Side-chain replacements in a nanobody against a Pseudooceanicola DUF6314 protein

The target, a DUF6314 domain-containing protein from Pseudooceanicola or possibly one domain of it: MNLNDFEGIWALERQVSNAIGPDAVFAGHARFVQDEEGLILTEEGRMTIEGQVPMQGVRQYLWRQEGADIVVLFDDGRFFHRFHPDGTPEAGHDCAPDVYQVAYDFTAWPVWTARWQVVGPRKDYLMTSRYTRA

The starting nanobody: EVQLQESGGGLVQAGGSLRLSCAASGSVDSNNKTGWYRQAPGKQREVVAVIVFFFQHVYVDSVKGRFTISRDNAKNTVYLQMNSLKPEDTAVYYCNVDPPEEGSSKEWGKGTLVTVSS

Predicted structure:
């Protein structure tokens, strides 16, 4: 696959399994829209943190094609991670003292998943996201 | 332990804007939850906007589309941009980071007062 295969609207379901705080769920949509240099990913939906009222959740990333790889940037353009969009690629992002590690799974395209493990002095959670065509 | 100082409150007419700042005494990059809360007179303190789990920005419905939370890690500062302010937004605004979840008390600062006149 390449960057353009992601374009459009995806239904998004997300779960956070938190070892040191409340669990959370998110349901909504991921929208990949062309910009001048690739795609803007906007995720929007309802997030429920255990013990709290549901709230509107939003986040945004920039996705860019570099050769055979996809490069993901934060919305301010800083580098986040990169991966090859095929099979079960893994990537990481070090934000010392925290470590972010992702495993993607593209083997059931157009259904795909991202599994983020986040570990640090004040963080210990697993975040699993499932994307399906809307 | 990170110490926090809120600023930027004041009196503003309805429809106006304010930008609140939360200066931290140390790094907030490792925070699991960072954000803004408010308490109006006679009401319980409520969440307004927080950054949680993997940079997810979440907002209470009453501020949807009007408020934006952001963080500048180089400055150890969290911001709340408040646009299209309404009299109902009048409250003392507090920031907090990594609050305990299992019924532990949160340490709250003095906050910053926002008064929105009609």
């Amino acid at each position: 696959m390449n960057l353009n295969d992601f374009e459009g609207i995806w239904a998004l379901e997300r779960q956070v399994s938190n070892a040191i705080g409340p669990d959370a769920v998110f349901a909504g949509h991921a929208r990949f829209v062309q910009d001048e240099e690739g795609l803007i990913l906007t995720e929007e939906g309802r997030m429920t943190i255990e013990g709290q009222v549901p709230m509107q959740g939003v986040r945004q990333y920039l996705w860019r094609q570099e050769g055979a790889d996809i490069v993901v940037l934060f919305d301010d353009g800083r580098f986040f991670h990169r991966f090859h969009p095929d099979g079960t690629p893994e990537a990481g992002h070090d934000c010392a003292p925290d470590v972010y590690q992702v495993a993607y799974d593209f083997t059931a395209w157009p259904v795909w998943t991202a599994r983020w493990q986040v570990v640090g002095p004040r963080k210990d959670y697993l975040m699993t996201s499932r994307y399906t065509r809307a | 332990e990170v110490q926090l100082q809120e600023s930027g409150g004041g009196l503003v007419q309805a429809g106006g804007s304010l930008r609140l700042s939360c200066a931290a005494s140390g790094s907030v990059d490792s925070n699991n939850k960072t954000g803004w809360y408010r308490q109006a007179p006679g009401k319980q303190r409520e969440v307004v906007a927080v950054i949680v789990f993997f940079f997810q920005h979440v907002y209470v419905d009453s501020v949807k589309g009007r408020f934006t939370i952001s963080r500048d890690n180089a400055k150890n500062t969290v911001y709340l941009q408040m646009n299209s302010l309404k009299p109902e937004d009048t409250a003392v605004y507090y920031c907090n980071v990594d609050p305990p979840e299992e019924g532990s008390s949160k340490e709250w600062g003095k906050g910053t007062l926002v008064t929105v006149s009609s």

The site lies mostly on target strands, with hydrophobic residues such as M47, I49 and M55 near charged R46 and R59, and bordering loops carrying P22, Q52 and R122. The binder's CDR2 makes most of the starting contacts, pairing its backbone with target Q56 and V58. Numbering runs sequentially along each chain, without an antibody scheme.

All structures and binding effects here are model predictions, and experiments might show otherwise. Each round alters the incumbent, the best design so far.

Round 1. Is D98M, in the binder's CDR3, an improvement over the incumbent?

Prediction: No, it is a step backward. Aspartate forms a salt bridge with target R122, whereas neutral methionine only grazes target I49 and Q52. Losing the charge pair probably costs more than this returns. Binder D29 also loses its backbone hydrogen bond to target K123.

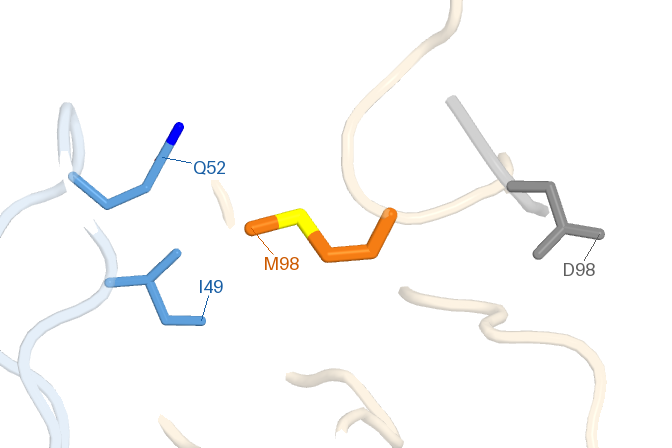
D98M near target I49 and Q52, with the old binder overlaid on the new pose, the old side chain gray, the new one orange and target residues blue. Here and below, any dashes link polar atoms that lie close in one sampled model; the text counts only contacts that most of the models share.

Round 2. Is D29Y, in CDR1, a help, a hindrance or neither?

Prediction: Neither, really. Tyrosine keeps the hydrogen bond to target K123, which uses backbone, and adds packing against target C95 without evident benefit. D29 stays.

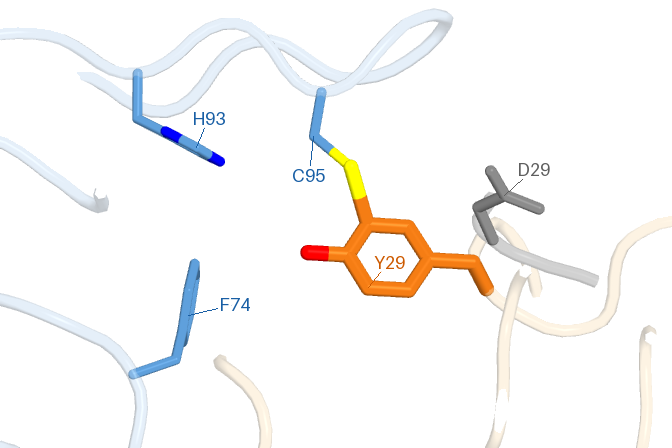
D29Y with target F74, H93 and C95.

Round 3. Would V58P, in CDR2, hurt the binder's modelled grip?

Prediction: Yes, it would weaken binding greatly. Valine rests against target M47 and M55, but the proline variant cannot be placed reliably, so its contacts are unknown. Proline lacks an amide hydrogen and restricts the backbone, so it may distort the strand pairing made by its binder neighbours H57 and Y59.

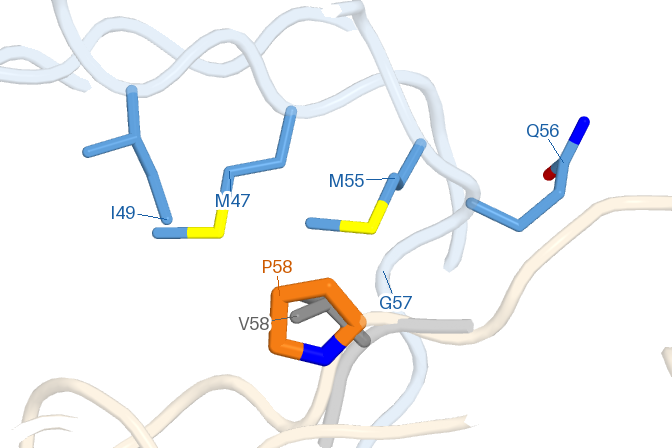
V58P with target M47, I49, M55, Q56 and G57.

Round 4. How does D98T alter the modelled interaction?

Prediction: The interaction is diminished. Threonine makes no lasting target contact, and both the salt bridge to target R122 and binder D29's bond to target K123 disappear again. Since a small polar residue and a longer hydrophobic one both fall short, the negative charge probably matters here. D98 stays.

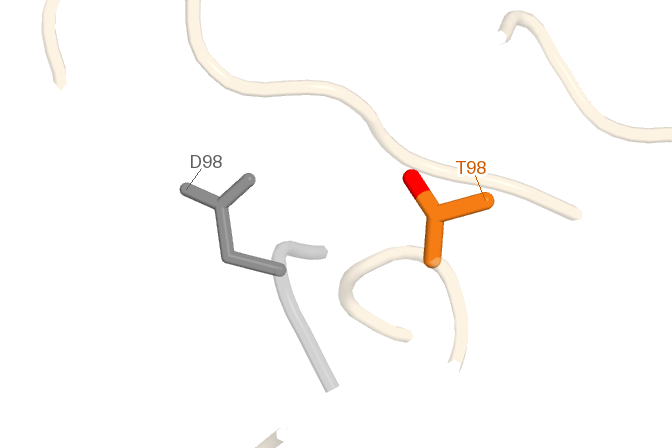
D98T, with the old binder overlaid on the new pose and no target residue close enough to draw.

Round 5. Does P99Y, in CDR3, improve on the incumbent?

Prediction: Yes, it is an improvement. Proline has no consistent contact, while tyrosine lies against the target loop at G21 and P22. Glycine and proline offer an aromatic ring a good surface, which may explain the gain.

Changes elsewhere could contribute. Binder S30, E101 and the F54 backbone gain hydrogen bonds to target R122, Q52 and Y61 respectively, while binder V52 leaves target M47 and binder Q56 loses its bond to the target V58 backbone. P99Y joins the incumbent.

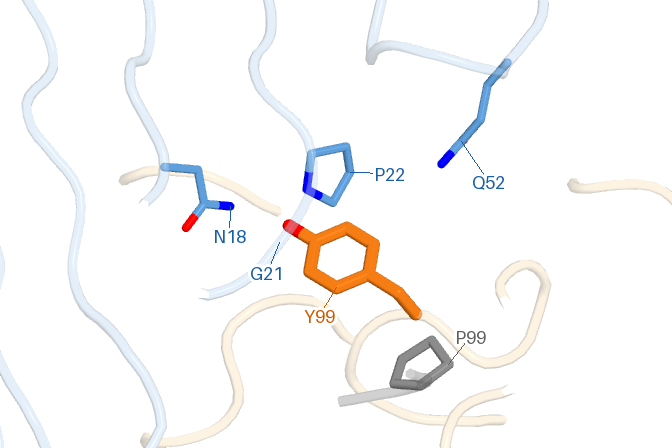
P99Y with target N18, G21, P22 and Q52.

Round 6. What is the verdict on F54R, in CDR2: help, hindrance or neither?

Prediction: Neither. Phenylalanine sits among target R59, F80, Y100, W116 and M127. Arginine keeps target Y100, reaches C95 and hydrogen-bonds to H93. Its long chain and polar tip may offset the lost aromatic packing. F54 stays.

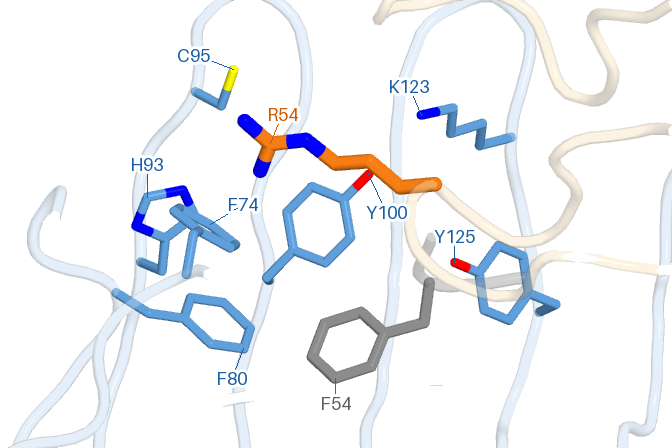
F54R with target F80, H93, C95 and Y100.

Round 7. Would F55N, in CDR2, weaken predicted binding?

Prediction: No, it would improve it. Phenylalanine touches target F74, whereas asparagine settles against target R59 and Y61. Binder F54 shifts from target R59 to F74, and binder Q56 regains its bond to the target V58 backbone. A smaller, polar side chain may suit these polar neighbours and let the loop seat better. F55N is carried forward.

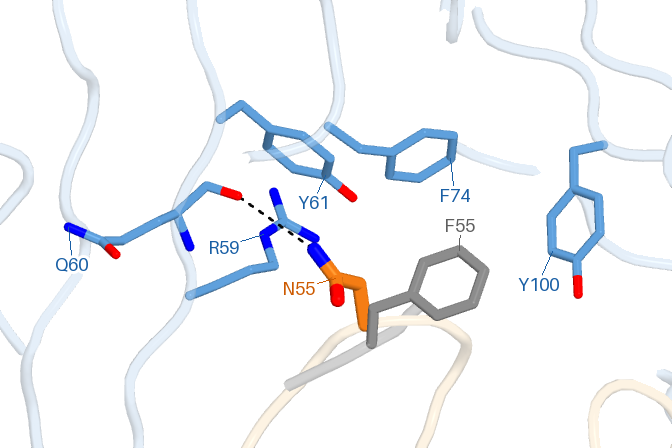
F55N with target R59, Y61, F74 and Y100.

Round 8. With N55 now beside it, how does F54R alter the modelled interaction?

Prediction: It leaves the interaction about the same. Arginine keeps phenylalanine's contacts with target F74 and Y100, exchanges F80 for C95, and again bonds to H93. It also approaches the like charge of target R78, so gains and costs may cancel. F54 remains.

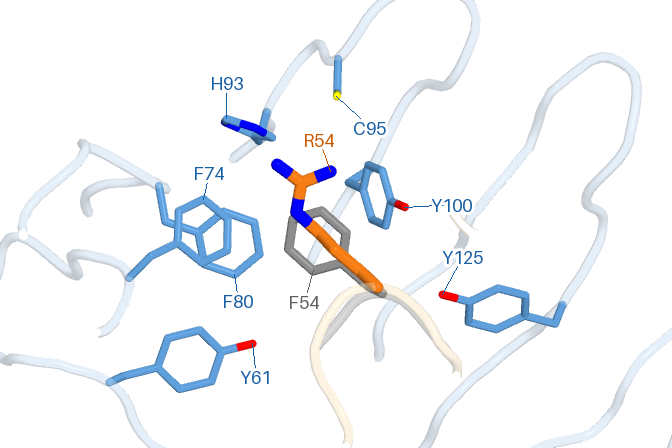
F54R with target F74, F80, H93, C95 and Y100.

Round 9. Is P100F, in CDR3, an improvement over the incumbent?

Prediction: No, it is on par. Phenylalanine reaches target G21 and P22, where this proline makes no stable contact, but binder Y99 moves from target P22 to R122. The rings seem to compete for one patch. P100 stays.

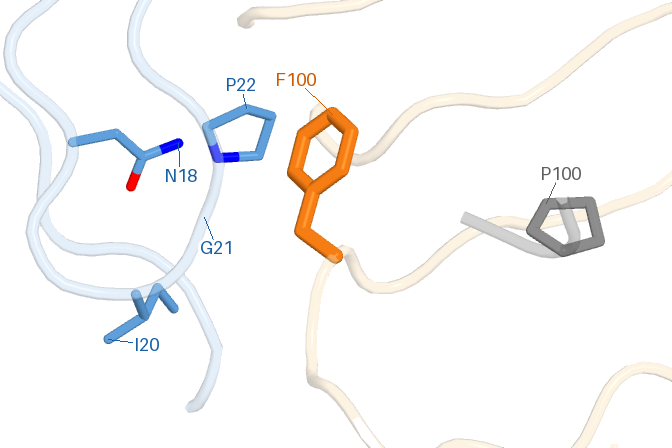
P100F near target N18, I20, G21 and P22, with the old binder overlaid on the new pose.

Round 10. Does E101D, in CDR3, help, hinder or do neither?

Prediction: Neither, really. Glutamate hydrogen-bonds to target Q52, which the shorter aspartate merely brushes. That bond apparently contributes little. E101 stays.

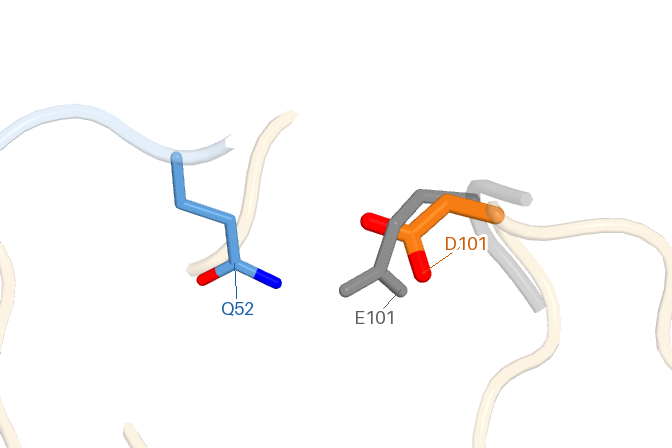
E101D with target Q52.

Round 11. Would Y59Q, in CDR2, loosen the modelled grip?

Prediction: No, binding should hold steady. Both residues pair with target Q56 through the backbone, and new contacts nearby, including binder V60 against target M55, bring no clear gain. The ring appears replaceable, at least by glutamine, but Y59 stays.

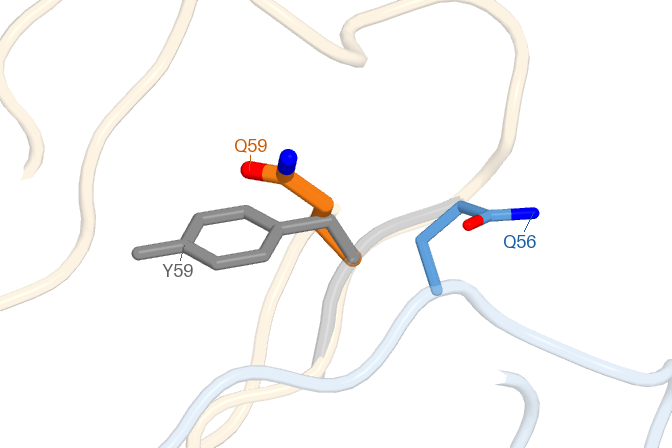
Y59Q with target Q56.

Round 12. What does F54P do to the modelled interaction?

Prediction: It leaves it essentially unaltered. Proline keeps contact with target Y100 but gives up F74 and F80. With phenylalanine, arginine and proline all comparable, this position seems permissive despite its aromatic surroundings. F54 is retained.

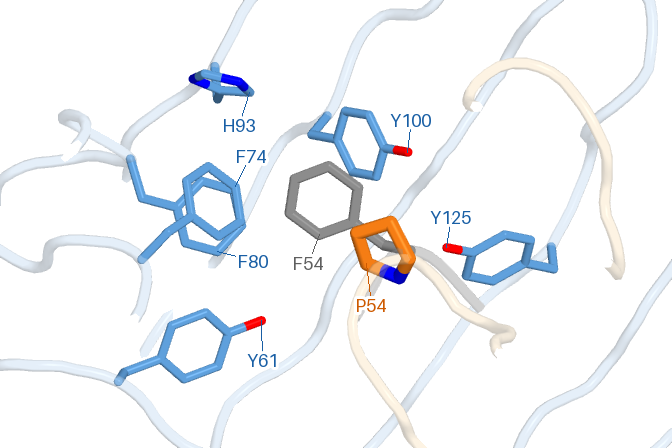
F54P with target F74, F80 and Y100.

Round 13. Is F53L, in CDR2, better than the incumbent?

Prediction: No, it is a step backward. Phenylalanine spans target V16, A24, M47 and Y125, while leucine reaches only V16 and Y125. Binder N55 and Y99 also lose packing on target Y61 and P22 respectively. This hydrophobic pocket probably needs the ring's breadth, so F53 stays.

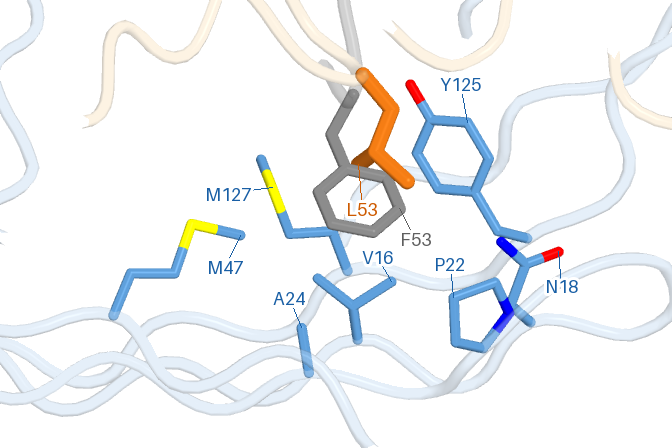
F53L with target V16, A24, M47 and Y125.

Round 14. Is V52Y, in CDR2, a help, a hindrance or neither?

Prediction: A hindrance. Tyrosine presses against target I49, which valine only skims, but binder F53 loses target A24 and M47, and binder F54 shifts away from target F74. The added bulk seems to unseat F53, echoing the previous round. V52 stays.

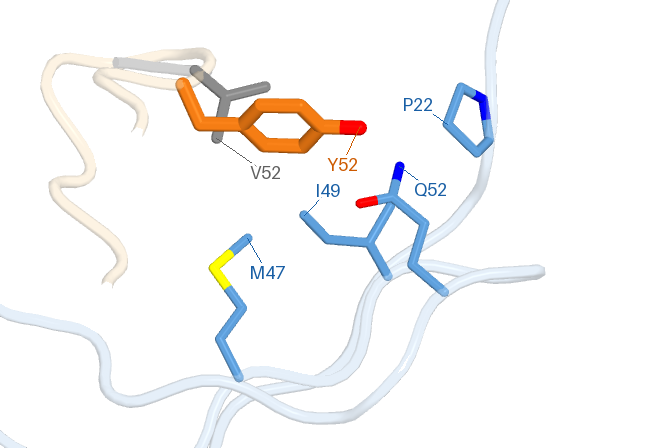
V52Y with target P22, M47, I49 and Q52.

Round 15. Would V58L hurt the binder's predicted hold?

Prediction: No, it would improve it. In this incumbent, valine rests only on target M55. Leucine extends to M47 and I49 as well, and binder K33 gains a hydrogen bond to target Q52. The longer side chain probably covers this hydrophobic patch better, without proline's backbone constraints. V58L joins the incumbent.

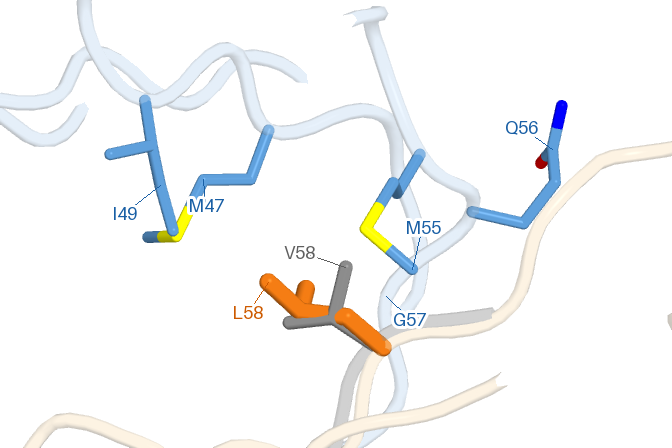
V58L with target M47, I49 and M55.

Round 16. How does D29H change the modelled interaction?

Prediction: It is about unchanged. Histidine loses the backbone bond to target K123 and hardly reaches target C95, while binder N31 gains hydrogen bonds to target D98 and the C95 backbone. Together with D29Y, this suggests a tolerant position whose contacts can be traded. D29 stays.

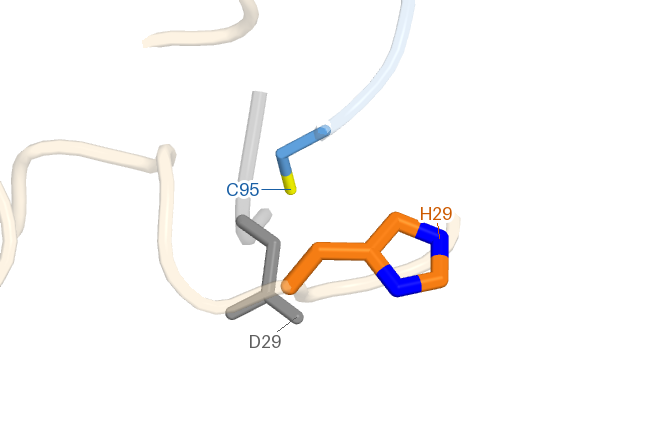
D29H near target C95, with the old binder overlaid on the new pose.

Round 17. Is Y59N an improvement over the incumbent?

Prediction: No, it is a step backward. Asparagine keeps the backbone pairing with target Q56, as glutamine did, although distant binder Y99 loses target P22. The contacts do not clearly explain the decline. Y59 stays.

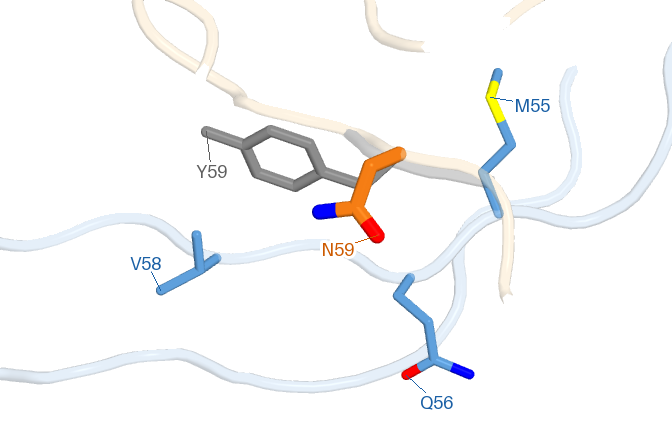
Y59N with target M55, Q56 and V58.

The best design overall carries F55N/V58L/P99Y and is predicted to bind far better than the start, with a confidently modelled interface.

Its sequence: EVQLQESGGGLVQAGGSLRLSCAASGSVDSNNKTGWYRQAPGKQREVVAVIVFFNQHLYVDSVKGRFTISRDNAKNTVYLQMNSLKPEDTAVYYCNVDYPEEGSSKEWGKGTLVTVSS

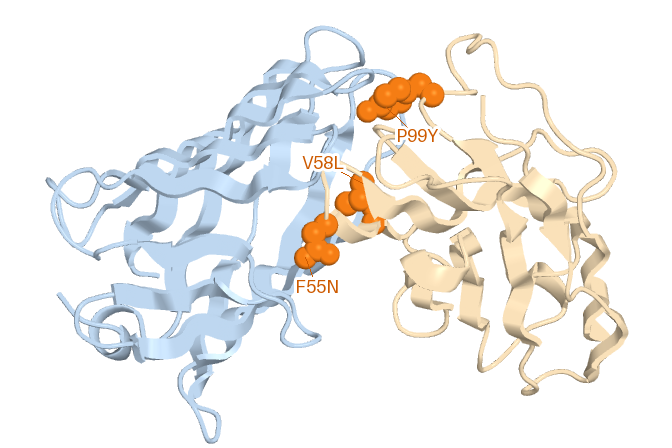
The final complex, with the target pale blue, the binder pale orange and side chains that differ from the start as orange spheres.

The predictions favor a binder whose CDR2 pairs through H57 and Y59 with the backbone of target V58 and Q56. They favor phenylalanine at binder position 53 for the pocket around target V16, A24, M47 and Y125, leucine at 58 for target M47, I49 and M55, and small, polar asparagine at 55 beside target R59 and Y61. In CDR3, they favor tyrosine at 99 against target P22 and aspartate at 98, although its starting salt bridge is not evident in the final model.

Binder positions 29, 54, 100 and 101 tolerate the replacements tried. The predictions disfavor proline at 58 most strongly, and also leucine at 53, a bulky ring at 52, asparagine at 59, and methionine or threonine at 98.